# A helical minibinder against a pyosin/cloacin translocation domain-containing protein

The starting design is a 91-residue minibinder that lays helix 1 across its target, a pyosin/cloacin translocation domain-containing protein from Gammaproteobacteria. Helix 2 meets a target loop, and helix 4 leans against the target's C-terminal end.

Target sequence: MEASPLPALEPEDFEDCIYCFPPESGLPPLYIVFSSPYPGATILGAFSGRYYNPEKAGGPIEKLDWEEALITQDGIDLVKLHTSRFGSSDGNKTMIDRLEKILYGEMAVTDTDKRFYTHEVRELERYRRLGIADGIEPDDESETWNNTHTATLEDYRLSSDFQLLYTPEALEADAAQTQRGYK

Starting design: GESARNRWQRAEMLRQMIARNLIAFNGGPTQEVIDKTDEFIYNLKEAAAENPDDDAVVAYMEALLRELFPGLSEEQVEEILDLVRLVLYLR

Backbone model:
């Protein structure tokens, strides 16, 4: 079995993106090409390197900017609302706790916090545009999540490296949650 | 509870952690190291999807790991295989 059954991305696939390989990425985008366990995917996202269906992603890709994000209680409430549809995640709890501390002046905001915050709020917007009720996760083998998550990464010109959305502590919290279940 | 989405996302995060460790253990993201890492991750996803026997998948992945990266220490091999076991647990 070859490492990738799909052809490797060519440099021209990123020709209009001088920042397709952001410094915060821990991995080259070519590494994350073709993660395709999700039904219905049709194209490869140019920035994310994820395979998805843009026609089922809750609207077209836009050019959005996470750098100017202002964290507010209303926005945190939206993050909580959206993440709750997926059930318990210690990584998400860690990030949400960070957002609350930032709101109360107890912690300085980082670029990762802004990306997580804007990502979750925008992904919720895409769910709403698909007509999915708040708090509901469709039973579609995560097709809707994959399409909206990937399109949201594309909106912000981000790769799928989870270090862009989660601090090391949050990633460690998710790993620890998994290890506790594993025994 | 936890949705299937959370399990899939955590498995993706773990596969990225495996990749980061392999790149770090082998001197950084040269094209050769990236290609071998991509091959390892691709085969893990395929084996996990096709074979429900965790021990068999771990054994297969160990053989592949040693073939692709023969310079890894025994400690490094076991660190990667521990992460593989977590990926299989989440499937």
């Amino acid at each position: 079995m070859e490492a990738s059954p799909l052809p490797a991305l060519e440099p021209e696939d990123f020709e209009d993106c001088i920042y397709c390989f952001p410094p915060e990425s821990g991995l080259p985008p070519l590494y994350i090409v073709f993660s395709s366990p999700y039904p219905g995917a049709t194209i490869l996202g140019a920035f994310s390197g994820r395979y998805y269906n843009p026609e089922k992603a809750g609207g077209p890709i836009e050019k959005l900017d996470w750098e100017e994000a202002l964290i507010t209680q209303d926005g945190i409430d939206l993050v909580k609302l959206h993440t709750s549809r997926f059930g318990s995640s210690d990584g998400n709890k860690t990030m949400i706790d960070r957002l609350e501390k930032i709101l109360y002046g107890e912690m300085a905001v980082t670029d990762t916090d802004k990306r997580f915050y804007t990502h979750e709020v925008r992904e919720l917007e895409r769910y709403r545009r698909l007509g999915i009720a708040d708090g509901i996760e469709p039973d579609d083998e995560s097709e809707t999540w994959n399409n909206t998550h990937t399109a949201t990464l594309e909106d912000y010109r981000l790769s799928s490296d989870f270090q862009l959305l989660y601090t090391p502590e949050a990633l460690e919290a998710d790993a620890a949650q998994t290890q506790r279940g594993y025994k | 509870g936890e949705s299937a989405r959370n399990r899939w996302q955590r498995a993706e995060m773990l596969r990225q952690m495996i990749a980061r460790n392999l790149i770090a253990f082998n001197g950084g993201p040269t094209q050769e190291v990236i290609d071998k890492t991509d091959e390892f991750i691709y085969n893990l996803k395929e084996a996990a999807a096709e074979n429900p026997d965790d021990d068999a998948v771990v054994a297969y992945m160990e053989a592949l790991l040693r073939e692709l990266f023969p310079g890894l220490s025994e400690e490094q091999v076991e660190e990667i295989l521990d992460l593989v076991r977590l990926v299989l647990y989440l499937r």

All structures and outcomes here are computed, and none comes from a binding measurement. Each step makes substitutions in the best design so far and is compared with it.

## Step 1: R to Y at position 15, R to N at position 85, L to G at position 90

Predicted binding is about the same, so the starting design stays. Position 15 in helix 1 has no lasting target contact with either residue. In helix 4, N85 gives up a faint touch on target Y182, and G90 loses the leucine's contact with target T178. The binder shifts and its R10 reaches T178, which may compensate.

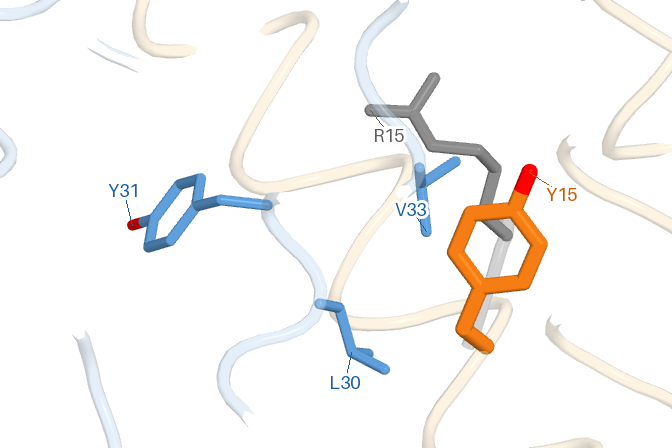
R to Y at position 15 near target L30, Y31 and V33, with the old side chain gray, the new one orange and target residues blue. In every panel, a dashed line is a polar contact in that particular model; only those that persist from model to model count as bonds in the text.

## Step 2: M to L at position 13, P to L at position 29, E to G at position 46

These substitutions make predicted binding much weaker and are dropped. M13, in helix 1, lies against target F162, Y166, L171 and D174, whereas the shorter, branched leucine reaches only F162 and L171. In a binder loop, L29 gains contact with target L30. Position 46 makes no steady contact, but glycine could destabilize helix 2, so the poorer fit at 13 is only one possible cause.

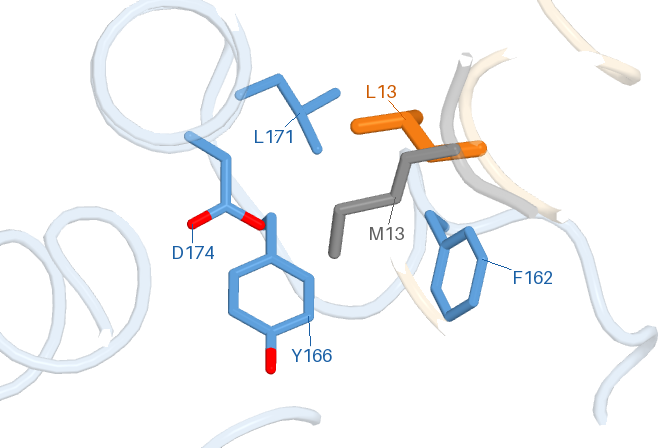
M to L at position 13, with target F162, Y166, L171 and D174.

## Step 3: R to Q at position 15, R to Y at position 85

Predicted binding is stronger, and this becomes the best design so far. The substituted residues' own contacts do not explain it: Q15 stays clear of the target, and Y85 only grazes target Y182, as arginine did. The binder does resettle, bringing its W8 against target W145 and N146, so the benefit may be indirect.

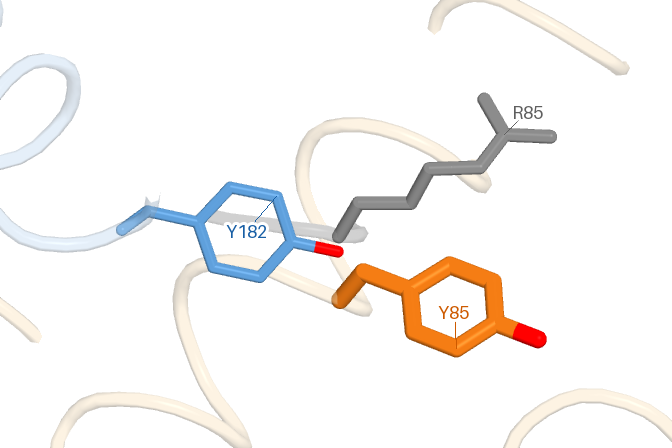
R to Y at position 85, with target Y182.

## Step 4: E to S at position 2, R to A at position 10

The pair weakens predicted binding and is not kept. In the best design so far, R10 of helix 1 forms a salt bridge with target D174 and hydrogen bonds to target Q177 and the S88 backbone. Alanine can make none of these, and S2 loses a marginal contact with S88. Binder S3 and N6 also lose their bonds to the target F86 backbone, suggesting a loosened N-terminal end.

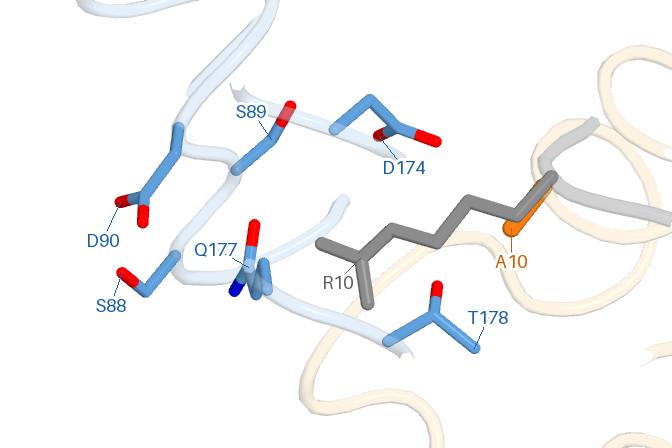
R to A at position 10, with target S88, D174, Q177 and T178.

## Step 5: N to Y at position 6, Y to F at position 89

Predicted binding is far weaker, and both are discarded. The small amide of N6, early in helix 1, hydrogen bonds to the backbone of target F86 and S88; the bulky tyrosine merely rests against target S88 and S89. In helix 4, F89 keeps contact with target G181 and Y182 but lacks the hydroxyl to bond to the G181 backbone. Binder W8 also leaves target W145 and N146.

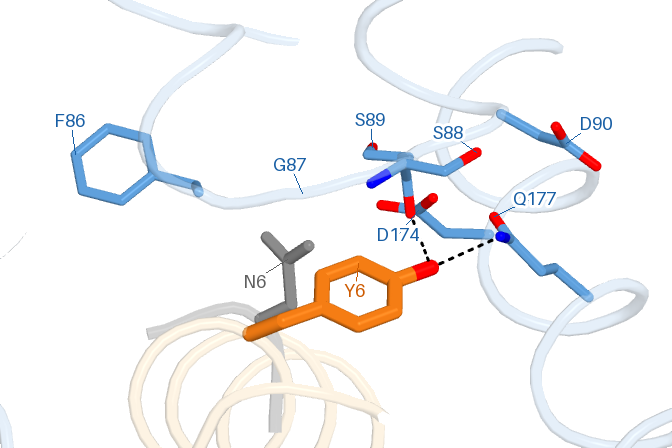
N to Y at position 6, with target F86, G87, S88 and S89.

## Step 6: R to V at position 5, R to H at position 10, M to L at position 13

Together these helix 1 substitutions give much weaker predicted binding and are set aside. V5 still touches target F86 and W145, but the backbone hydrogen bond to target S142 is gone. H10 hydrogen bonds to target D174 in place of the salt bridge and misses target S88 and Q177. L13 again fails to reach target Y166, and binder W8 again leaves target W145. The repeated drop with leucine suggests, without proving, that methionine fits better.

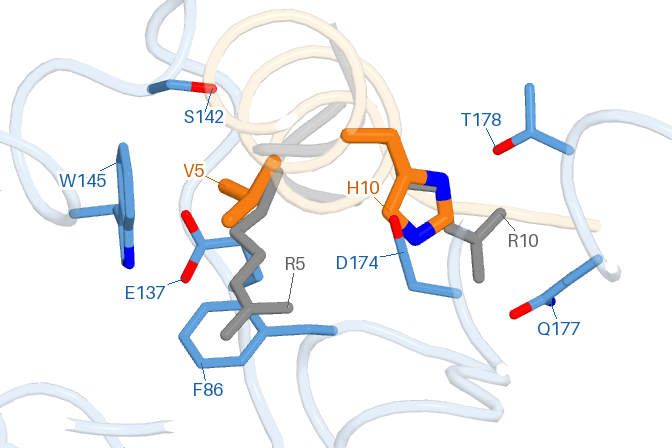
R to V at position 5 and R to H at position 10, with target F86, S142, W145, D174 and Q177.

## Step 7: Q to E at position 16, P to R at position 29, I to T at position 41

There is little change in predicted binding, and the step 3 design remains. Q16, in helix 1, hydrogen bonds to the backbone of target S160 and F162. Glutamate keeps only the F162 bond and sits near the like charge of target D161, which appears tolerable in this combination. Binder R29 and T41 only brush the target.

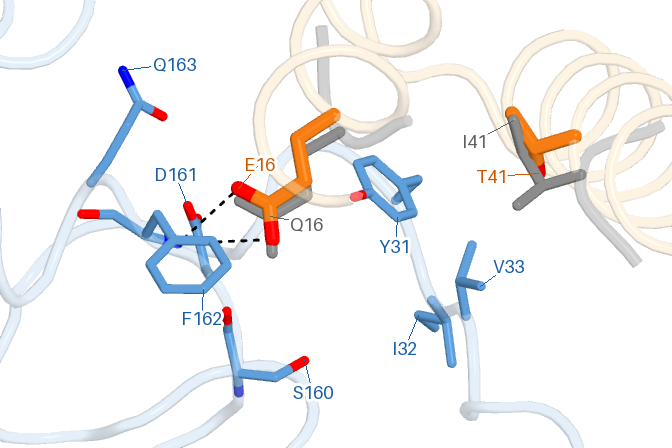
Q to E at position 16 and I to T at position 41, with target V33, S160, D161 and F162.

## Step 8: R to F at position 20, Y to W at position 89

Predicted binding becomes much weaker, so neither is carried forward. F20, in helix 1, touches target Y19 and D161, but an uncharged ring cannot replace the arginine's salt bridge to D161. The larger W89 adds contact with target T178 while losing the bond to the target G181 backbone. As the binder moves, its W8 comes away from target S142, W145 and N146.

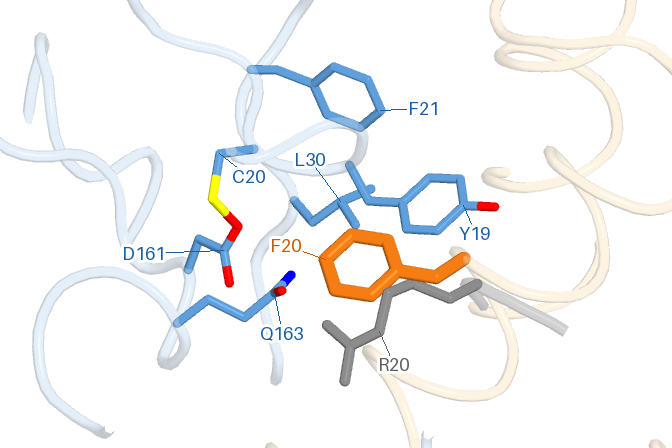
R to F at position 20, with target Y19, D161 and Q163.

## Step 9: M to R at position 17, D to E at position 38, L to F at position 90

The result is stronger predicted binding and a new best design so far. In helix 4, F90 covers target T178, G181 and Y182, where leucine met only T178. In helix 2, the longer E38 reaches target I32, and binder T37 and K45 gain contacts with target I32 and S36. R17, in helix 1, just skims target A175. Broader packing on both flanks plausibly outweighs the loss of binder R10's bonds to target D174 and S88, though no substitution is tested alone.

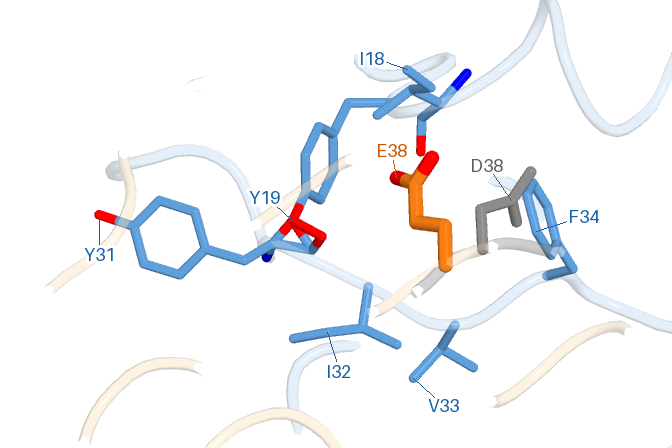
D to E at position 38, with target Y31, I32, V33 and F34.

## Step 10: E to Q at position 38, Y to F at position 89

Predicted binding holds roughly level, and the step 9 design stays. Q38 meets target I32 as glutamate does, so the charge seems unimportant. F89 retains target Y182 and loses K183. The tyrosine has no bond to target G181 in this design, which may be why its hydroxyl can be spared. That points tentatively to position 6 as the problem in step 5.

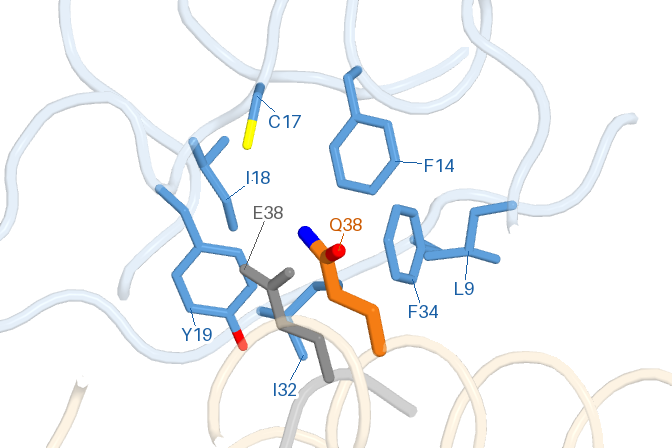
E to Q at position 38, with target I18, Y19, I32 and F34.

## Step 11: E to V at position 12, K to E at position 45

Predicted binding is far weaker, and the pair is rejected. The variant cannot be placed reliably, so only the old contacts offer clues. E12, in helix 1, forms a salt bridge with target R50, which valine cannot do. K45, in helix 2, hydrogen bonds to target S36 and the F34 backbone, a donor role that glutamate cannot fill.

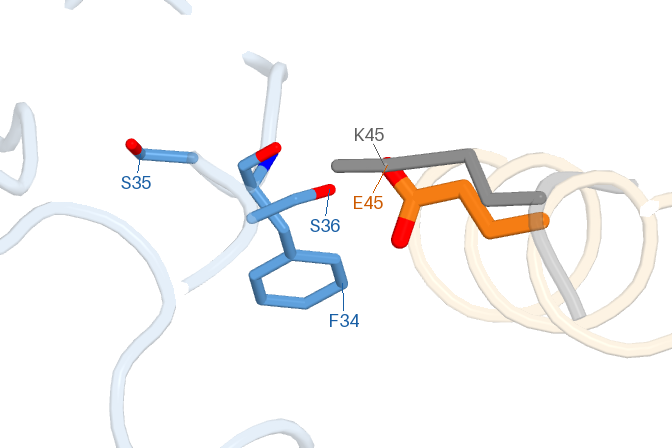
K to E at position 45, laid onto the earlier design's pose, with target F34, S35 and S36.

## Step 12: R to K at position 10, Q to E at position 16, R to D at position 20

This set leaves predicted binding much weaker, with no dependable placement, and is dropped. K10 is a mild replacement for an arginine resting against target T178. D20, however, removes the salt bridge to target D161 and would join E16 in crowding negative charge around it. Since E16 is tolerated in step 7, position 20 or the combined charge is the likelier cause.

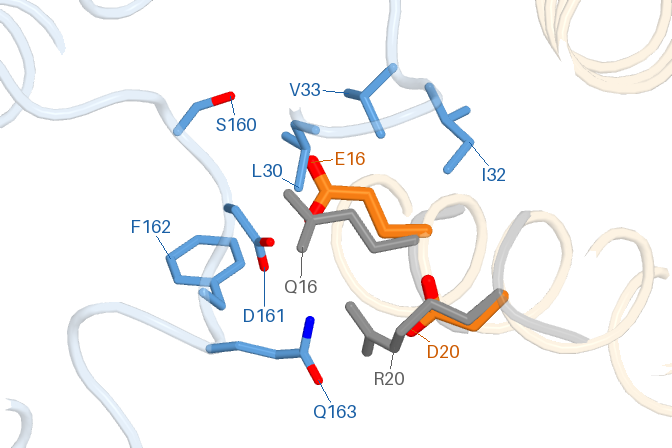
Q to E at position 16 and R to D at position 20, laid onto the earlier design's pose, with target S160, D161, F162 and Q163.

## Step 13: W to P at position 8, L to M at position 14

Much weaker predicted binding follows, so both are left behind. How the variant would sit is uncertain. W8 spans target Y38, S142, W145 and N146, and proline both removes that broad ring and tends to break a helix. This probably matters more than the conservative swap of L14, which lies against target T178.

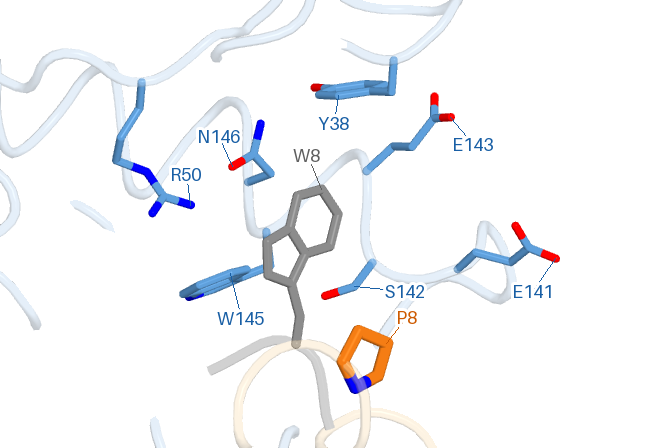
W to P at position 8, laid onto the earlier design's pose, with target Y38, S142, W145 and N146.

## Step 14: S to A at position 3, R to E at position 17, I to H at position 41

Predicted binding falls sharply, and none is kept. A3, in the N-terminal loop, touches target F86 but has no hydroxyl to bond to its backbone. E17 loses the light contact with target A175, while H41 in helix 2 gains one with target F34. Binder R10 recovers its salt bridge to target D174, but binder W8 slips from target S142 and W145, apparently a poor trade.

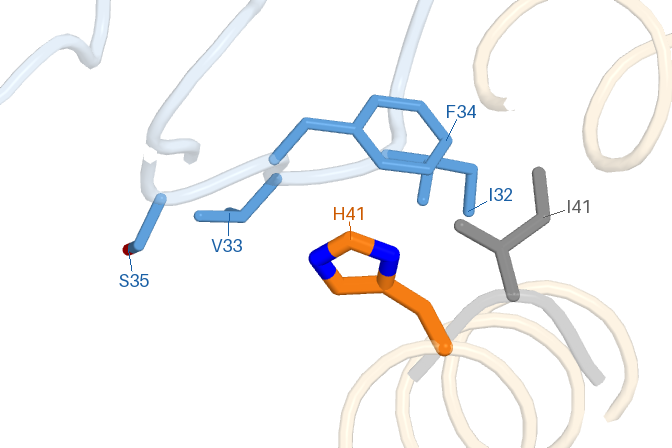
I to H at position 41, with target I32, V33, F34 and S35.

## Step 15: R to F at position 10, Q to E at position 16, Y to W at position 42

The combination makes predicted binding far weaker and is not adopted. F10 would put a rigid ring where a flexible arginine meets target T178, and E16 would again approach target D161. Position 42, in helix 2, has no steady contact beforehand. With no trustworthy model of the complex, the cause remains open.

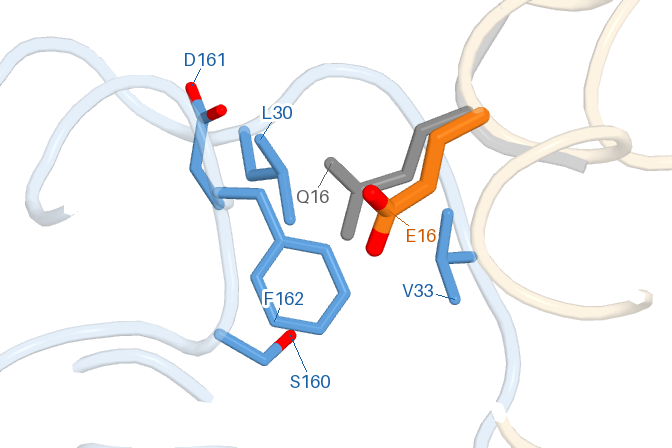
Q to E at position 16, laid onto the earlier design's pose, with target S160, D161 and F162.

## The final design

The best design overall comes from step 9 and carries Q15, R17, E38, Y85 and F90. Its predicted binding is far stronger than the starting design's, and its interface is modelled with confidence.

Final sequence: GESARNRWQRAEMLQQRIARNLIAFNGGPTQEVIDKTEEFIYNLKEAAAENPDDDAVVAYMEALLRELFPGLSEEQVEEILDLVYLVLYFR

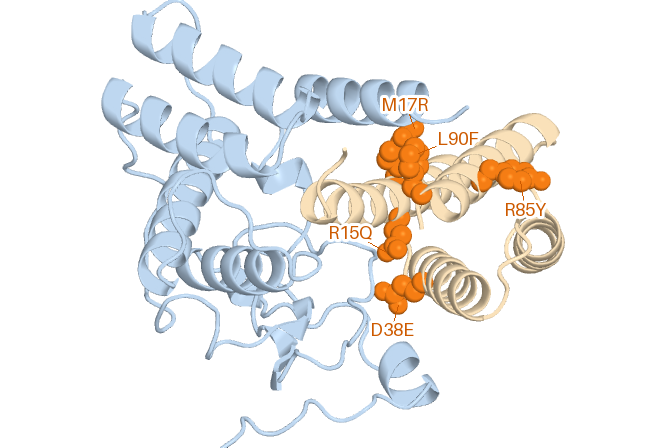
The final complex, with the target pale blue, the binder pale orange and side chains that differ from the start as orange spheres.

## What this target wants from a binder

The predictions favor an intact helix 1 as the core of the interface, though every inference rests on combined substitutions. They favor a broad aromatic at binder position 8 against target W145, and a long, flexible hydrophobe at 13 against target F162, Y166 and L171. Small polar residues at 3 and 6 and glutamine at 16 bond to exposed target backbone. Charges pair best as an acid at 12 facing target R50 and arginine at 20 facing target D161. Every replacement of binder R10 accompanies weaker predicted binding, although its salt bridge appears dispensable.

On the flanks, the predictions favor glutamate or glutamine at 38 against target I32, a hydrogen bond donor at 45, and aromatics at 89 and 90 near target Y182. They argue against proline within helix 1, bulk at 6, leucine at 13, clustered acids near target D161, and substitutions that pull binder W8 away from target W145.